# Mutational analysis of a nanobody designed against a DUF1064 protein

The target was a DUF1064 domain-containing protein from metagenomes. The site covered by the starting nanobody consisted largely of loops rich in aromatic residues and proline, together with a neighbouring strand and part of the N-terminal segment.

Target sequence: MRWTEEQYETFRKGREKRRPAPVKKRDGMNKTEAAYGEHLEMLKKAGEIVDYRFEPLKLRLADKTYYNPDYLVIYPGHFEIHEVKGFWRDDARLKIKVAAEMFPWFLFRAIQRDGKGWRYEEF

Starting nanobody sequence: QVQLQESGGGLVQAGGSLRLSCAASRSLSNVLVANWYRQPPGMQRELVATIRFLGSTKYADSVKGRFTISRDRARNTVYLQMNSLKPEDTGVYYCNALGQEPGSTMLDIYWGQGTQVTVSS

Predicted structure:
Amino acid sequence: MRWTEEQYETFRKGREKRRPAPVKKRDGMNKTEAAYGEHLEMLKKAGEIVDYRFEPLKLRLADKTYYNPDYLVIYPGHFEIHEVKGFWRDDARLKIKVAAEMFPWFLFRAIQRDGKGWRYEEF
Amino acid sequence: QVQLQESGGGLVQAGGSLRLSCAASRSLSNVLVANWYRQPPGMQRELVATIRFLGSTKYADSVKGRFTISRDRARNTVYLQMNSLKPEDTGVYYCNALGQEPGSTMLDIYWGQGTQVTVSS
């Protein structure tokens, strides 16, 4: 689906009115997550994404088992969960795979530093 | 606390129609996506239909052309129009939504309790 310019501007303006100060570094945010947040901020200012949120929600996968995504990225026509990884732990990849099956209305991606840029893996 | 409540389920003959409603007990400030799931007897819950903030929709292949998801923002209600119902559409239908309570900075996923749909042959 393609947004009309009017629909896109209405959504952008509504979001700007509700815009809290951009998330600064928070307790528990590592350097790579912070750098990715700055990258997302650049994409938002350029109009390539609508918005992003750091640690926006907790996804329940099973009894007492949760996945806390690093970023929600809002595109005009879909949503993505971006998980910033410097190093994979066994349970992290498993949780993302389970979440991708349970919540198919998100596209899940792992994000790794790749030189001066970023490398993406889809699930 | 926001609660979702489904209604409109029931017993219907094959070929018939039902319209399910999913109402929020309070307005959510930002509803990014709402979904309908179903759980057939003895099976896992499966995604049926999705409607996103700007109105784009997506459907499971098994219901395309027969089911239509829609939303009335003023009533805080999401609908599922189910036409040409088949016995395999039988199950408990659940809605959920990703959104925010007024005044919250956190998104959350809100689930309804489910409504039974039974399609007889």

Residues were numbered sequentially along each chain, without an antibody numbering scheme. Initially, nanobody V33, N35, Y37, L47, L98 and I109 surrounded target W105. CDR1 and CDR2 reached target F79 and the N-terminal segment, while CDR3 ran past target P56. All structures and binding changes described here were computational predictions, and none was observed experimentally. Each mutant was made from and compared with the current lead, which at first was the starting design.

## 1. F53S

F53 in CDR2, which rested against target F11, was changed to serine. The interaction with the target was predicted to suffer, and the mutation was dropped. No reliable binding pose emerged, possibly because a small polar side chain could not replace the ring's nonpolar surface.

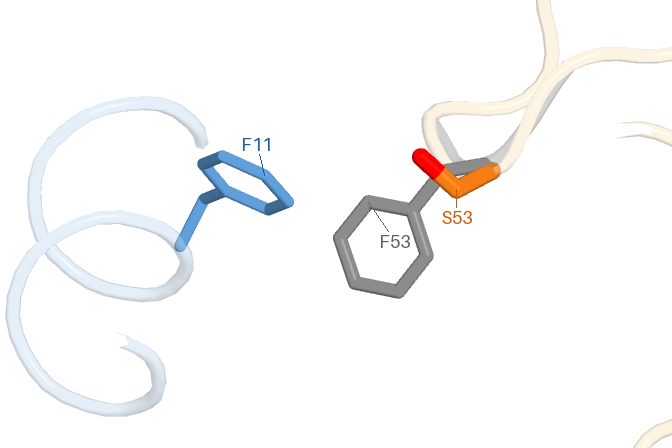
F53S laid onto the earlier design's pose near target F11, with the old side chain gray, the new one orange and the target blue. In every panel, a dashed line is a polar contact in that particular model; only those that persist from model to model count as bonds in the text.

## 2. L54W

Tryptophan replaced L54, a CDR2 residue that touched target W3. The computed verdict was greatly improved binding, and this mutant became the current lead. The pose shifted, placing W54 against target G77, H78 and F79, while nanobody R52 lost its contact with F79. The broad indole ring probably covered this loop and strand well.

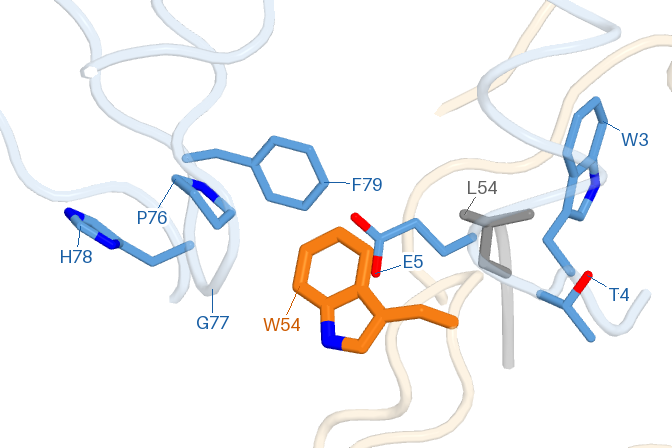
L54W with target W3 and P76 through F79.

## 3. N30L and W54S

N30 in CDR1, then touching target F11, became leucine, and W54, lying on target G77 through F79, became serine. The prediction placed this mutant below the current lead, which was retained. L30 still met F11, S54 touched target W3, and nanobody R52 regained F79 and hydrogen-bonded to the G77 backbone. Loss of the indole was a plausible cause, although the two mutations were not separated.

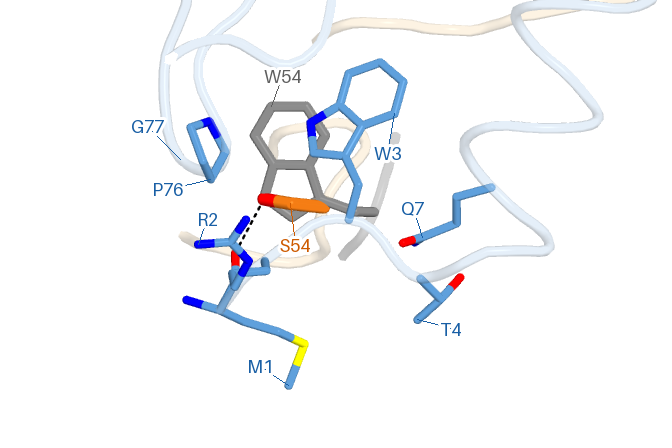
W54S with target W3, P76 and G77.

## 4. L32F

L32 in CDR1, which contacted target F11 and F79, was enlarged to phenylalanine. The mutant was expected to bind more weakly than the current lead and was set aside. F32 met the same partners, so the contacts did not explain the decline.

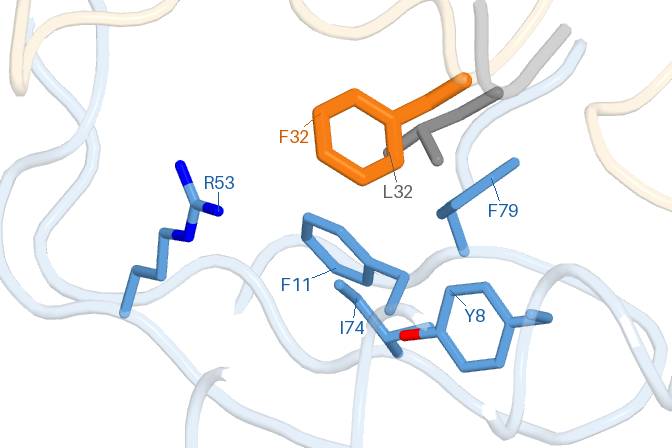
L32F with target Y8, F11, I74 and F79.

## 5. V33I

V33 in CDR1, seated against target F79 and W105, was extended to isoleucine. The modelled interaction suffered, and valine was kept. I33 held both contacts, but the packing around W105 changed: nanobody Y37 traded its hydrogen bond for a packing contact, N96 moved in, and L47 and L98 lost touch with the ring. The added carbon may have crowded a closely fitted pocket.

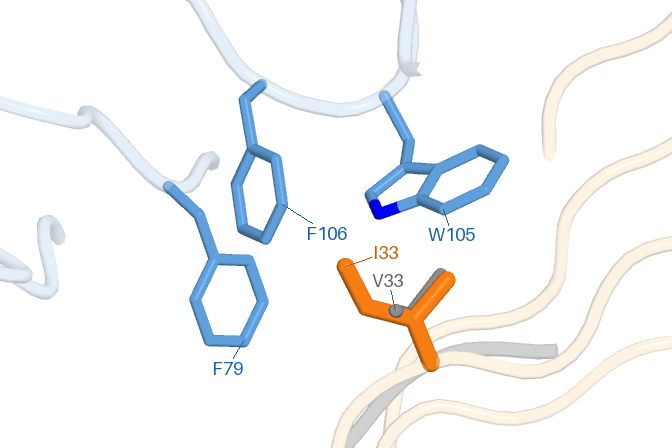
V33I with target F79, W105 and F106.

## 6. L28Q and F53I

L28 in CDR1, which had no consistent target partner, became glutamine. F53, which lay against target W3, Y8 and F79 and shared a backbone hydrogen bond with W3, became isoleucine. The predicted verdict was reduced binding, and neither mutation was kept. Q28 remained unengaged. I53 touched target W3 and Q7, hydrogen-bonding to Q7 through its backbone, and nanobody T105 reached target R18. Lost aromatic packing on Y8 and F79 may have mattered, though L28Q could also have contributed.

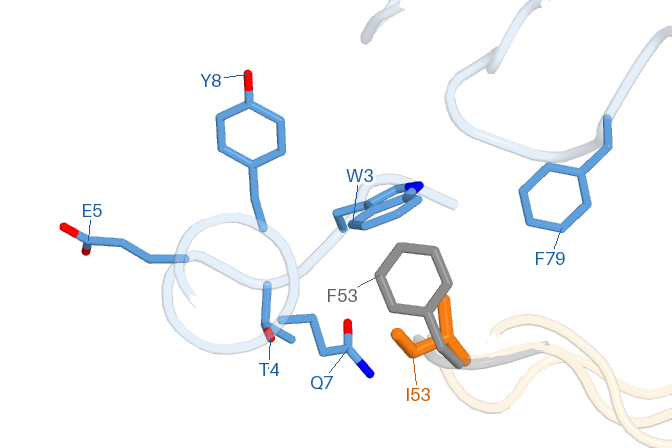
F53I with target W3, Q7, Y8 and F79.

## 7. A34S and R52Y

A34 in CDR1, with no persistent target contact, became serine, and R52 in CDR2, which only grazed target W3 and G77, became tyrosine. Modelling placed the mutant above the current lead, and both mutations were carried forward. In a shifted pose, Y52 lay against target F79 and hydrogen-bonded to the W105 backbone. Nanobody N30 gained contact with target R2 and hydrogen bonds to the M1 and W3 backbones. Tyrosine appeared to bridge the site's two central aromatic residues, although S34, still without a target partner, could have helped indirectly.

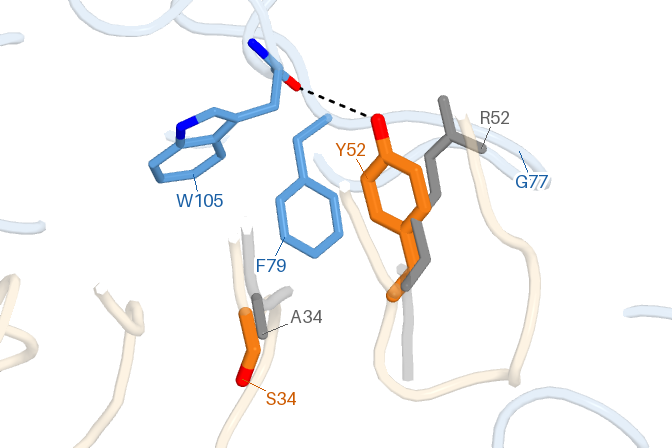
R52Y and A34S with target G77, F79 and W105.

## 8. N35L and F53P

Leucine replaced N35, a CDR1 residue beside target W105, and proline replaced F53, which touched target W3, T4, Y8 and F79. The mutant was expected to bind far more weakly than the current lead and was discarded. It could not be placed reliably on the target. Proline may have distorted CDR2 while removing its phenyl ring, or leucine may have fitted poorly beside W105.

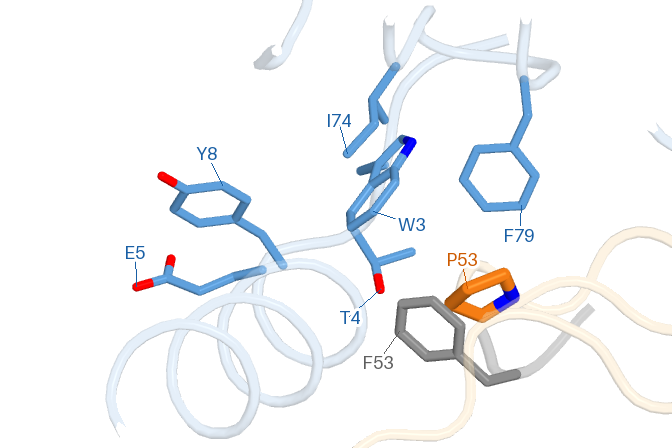
F53P with target W3, T4, Y8 and F79.

## 9. L32F

L32F was tested again in the lead carrying S34 and Y52, where L32 touched only target F79. The predicted interaction was essentially unaffected, and the lead was unchanged. F32 added contact with target F11, but nanobody N30 lost its hold on target M1, R2 and W3. The gain and loss may have cancelled.

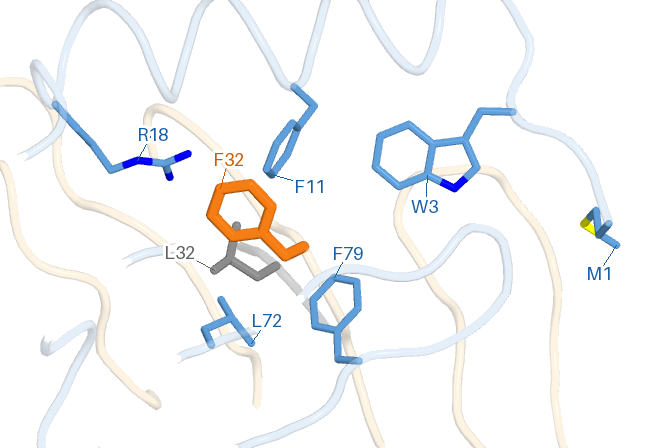
L32F with target M1, W3, F11 and F79.

## 10. L107R

L107 in CDR3, in light contact with target R53, P56, L57 and L72, became arginine. The computed verdict was sharply reduced binding, and leucine was retained. The pose shifted, with R107 touching target F11 and hydrogen-bonding to its backbone. Nanobody F53 and W54 gained target Q7 and W3, respectively, while N30 lost its N-terminal contacts. A positive charge was probably ill suited to a largely nonpolar patch bordered by another arginine.

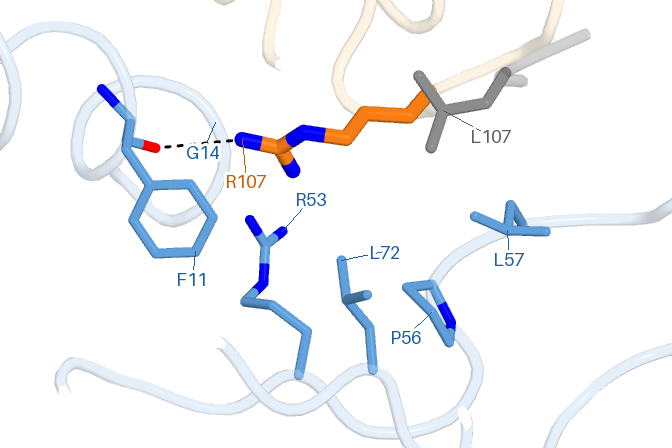
L107R with target F11, R53, P56, L57 and L72.

## 11. N30E and L98Q

N30, which engaged target M1 through W3, became glutamate, and L98 in CDR3, nestled among target F79, W105 and F106, became glutamine. The prediction put this mutant far below the current lead, and it was rejected. No dependable pose was obtained. Burying a polar amide among aromatic rings was a likely penalty, but its effect could not be separated from that of the new charge at position 30.

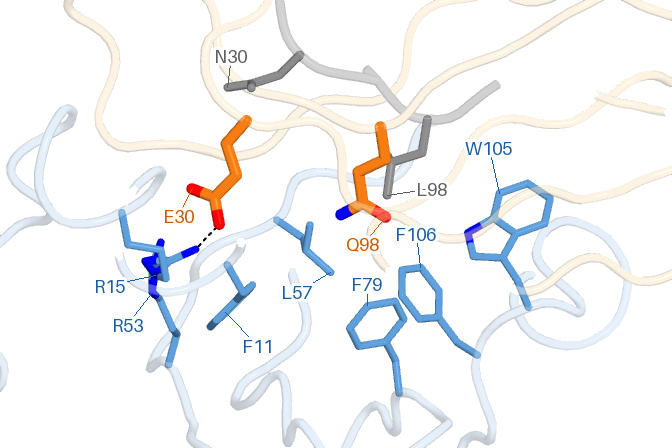
L98Q and N30E with target F11, F79, W105 and F106.

## 12. N30I and N35Y

Isoleucine replaced N30, which hydrogen-bonded to the target M1 and W3 backbones, and tyrosine replaced N35 next to target W105. Much weaker binding was expected, so the current lead stood. The model again found no convincing pose. Isoleucine could not form side-chain hydrogen bonds, and tyrosine may have been too bulky for the space beside W105.

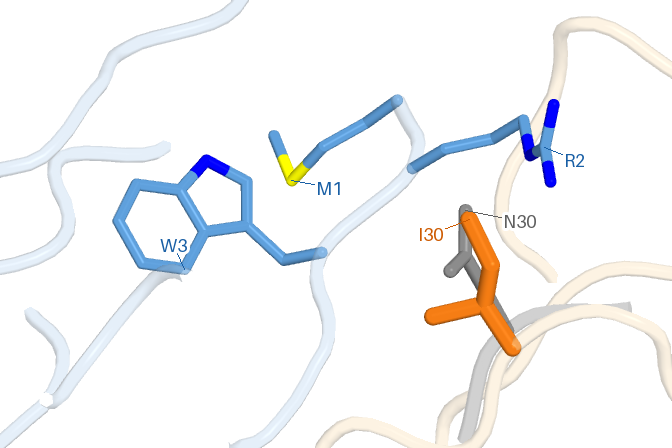
N30I laid onto the earlier design's pose, with target M1, R2 and W3.

## 13. L32I and F53I

Isoleucine replaced both L32, which touched target F79, and F53, which touched target W3, T4, Y8 and F79. The modelled interaction suffered greatly, and the pair was dropped. In a shifted pose, both isoleucines met target F11 and F79. Nanobody I53 and W54 touched target W3 and hydrogen-bonded through their backbones to Q7, while N30 lost its N-terminal contacts. As with the earlier F53 replacements, the result suggested a need for the flat ring, though L32I may have shared responsibility.

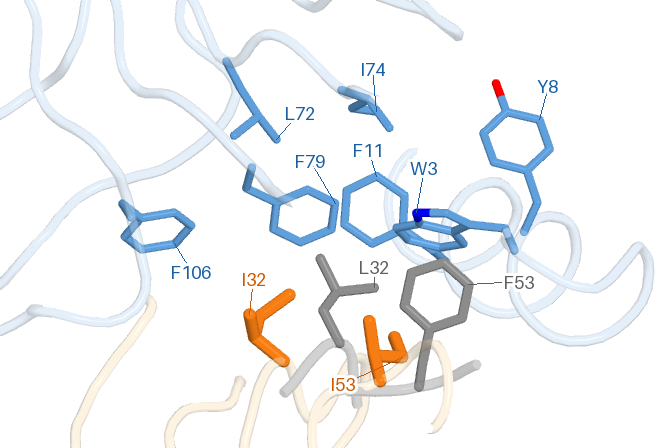
F53I and L32I with target W3, Y8, F11 and F79.

## 14. L32F and W54L

L32, against target F79, became phenylalanine, while W54, against target Y8 and G77 through F79, reverted to leucine. The predicted verdict was improved binding, and this mutant became the current lead. F32 stayed on F79 and L54 touched target P76. Nanobody Y52 gained target G77 and H78, F53 gained target I74, and N30 released the N-terminus.

Y52 thus took over surface previously covered by W54, which may explain why the tryptophan that helped alongside R52 had become dispensable. Because L32F alone had been neutral in this background, the gain seemed to require W54L, either by itself or in combination.

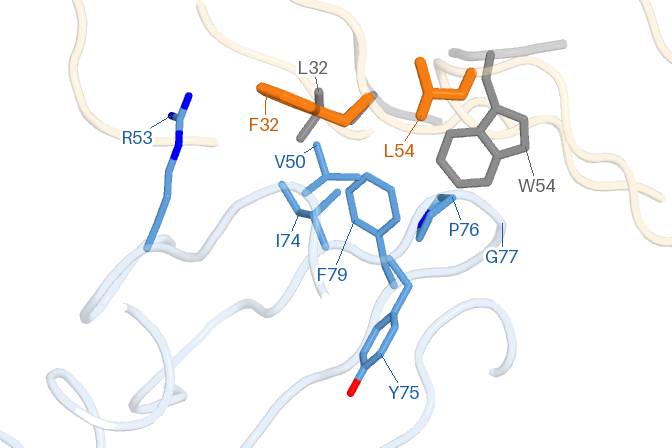
W54L and L32F with target I74, P76, G77 and F79.

## 15. F32L and N35T

F32, on target F79, was returned to leucine, and N35, on target W105, became threonine. Modelling placed the mutant far below the current lead, and neither mutation was adopted. The pose shifted, with L32 touching target F11 and F79 and nanobody L107 reaching target L57. T35 hydrogen-bonded to W105, but nanobody Y37 lost its hydrogen bonds to target M102 and W105, and L47 left W105. The new bond apparently did not offset the lost framework contacts, although neither mutation was tested alone in this lead.

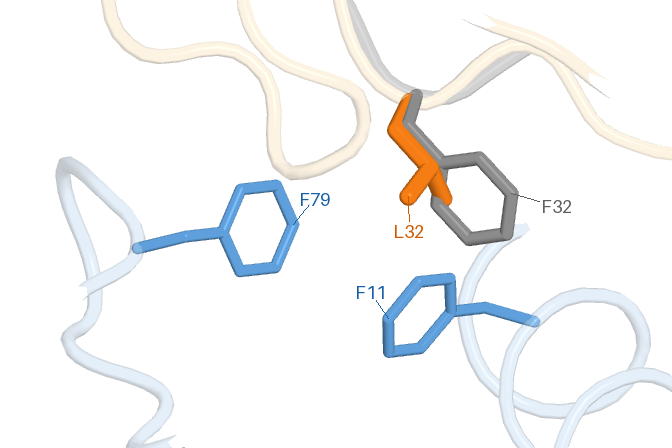
F32L with target F11 and F79, the old binder laid onto the new pose.

## 16. Y52R

Y52, which covered target G77 through F79 and hydrogen-bonded to the W105 backbone, reverted to arginine. The mutant was expected to bind far more weakly, so tyrosine stayed. R52 only skimmed G77, F79 and W105. The nanobody shifted toward target P56, L57 and K58, losing the contacts of V33 with target F79, N35 with W105 and Y37 with M102. With S34 unchanged, this reversion isolated the value of Y52, whose rigid ring and hydroxyl probably held the pose in place.

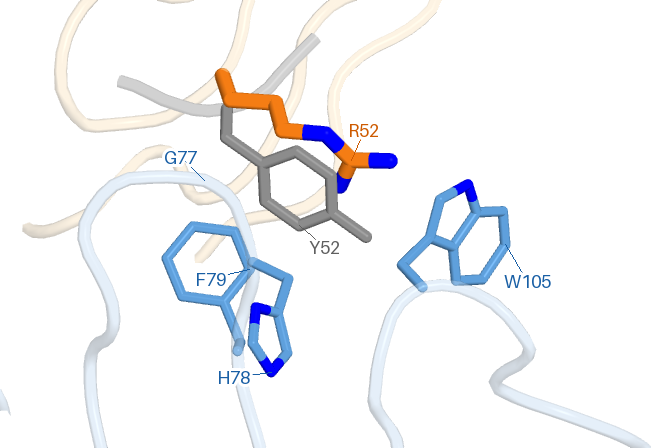
Y52R with target G77, H78, F79 and W105.

## 17. T50D and I109F

T50 in CDR2, touching target W105, became aspartate, and I109 in CDR3, touching target L57, F103 and W105, became phenylalanine. The predicted interaction suffered severely, and the current lead was kept. The nanobody adopted a different pose, in which D50 scarcely reached W105 and F109 retained F103 and W105 but not L57. A charge beside the indole, excess bulk at position 109, or both could have been responsible.

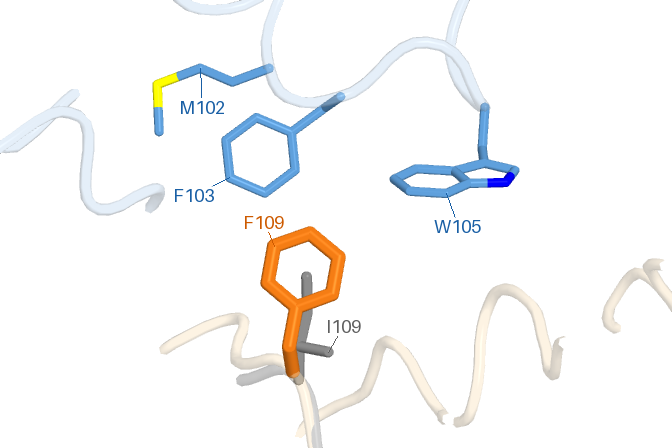
I109F with target M102, F103 and W105, the old binder laid onto the new pose.

## Best design and preferences of the target

Mutant 14 was the best design overall, differing from the start by L32F, A34S and R52Y. Its predicted binding was far better than that of the starting nanobody, and its interface was modelled with confidence.

Final nanobody sequence: QVQLQESGGGLVQAGGSLRLSCAASRSLSNVFVSNWYRQPPGMQRELVATIYFLGSTKYADSVKGRFTISRDRARNTVYLQMNSLKPEDTGVYYCNALGQEPGSTMLDIYWGQGTQVTVSS

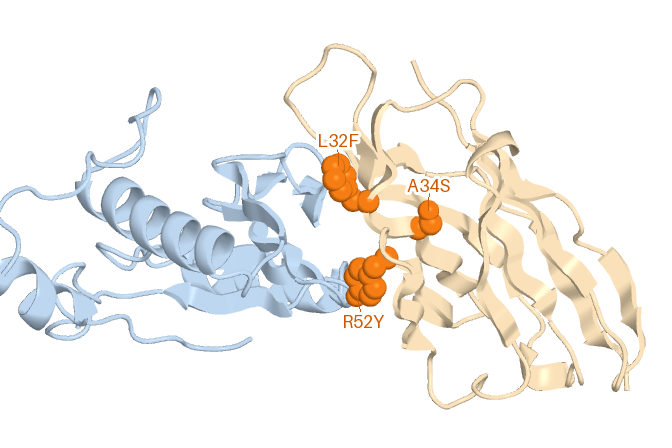
The final complex, with the target pale blue, the nanobody pale orange and side chains that differ from the start as orange spheres.

The predictions favored a snug, uncharged pocket around target W105, built from nanobody V33, N35, L47, T50, L98 and I109, with Y37 hydrogen-bonding to target W105 and the M102 backbone. Around target F79 they favored aromatic side chains, most clearly tyrosine at nanobody position 52 and phenylalanine at 53. Positions 32 and 54 depended on context, with phenylalanine and leucine the best pair tried once Y52 was present. In CDR3, M106 and L107 supplied nonpolar contact with target P56, and Q100 hydrogen-bonded to target R53. Contacts with the target's N-terminal segment appeared dispensable.

The predictions disfavored arginine at nanobody positions 52 and 107, extra bulk at 33 and loss of the ring at 53. On the weaker evidence of paired mutations, they also argued against replacing N35, making position 98 polar, charging position 50 or enlarging position 109.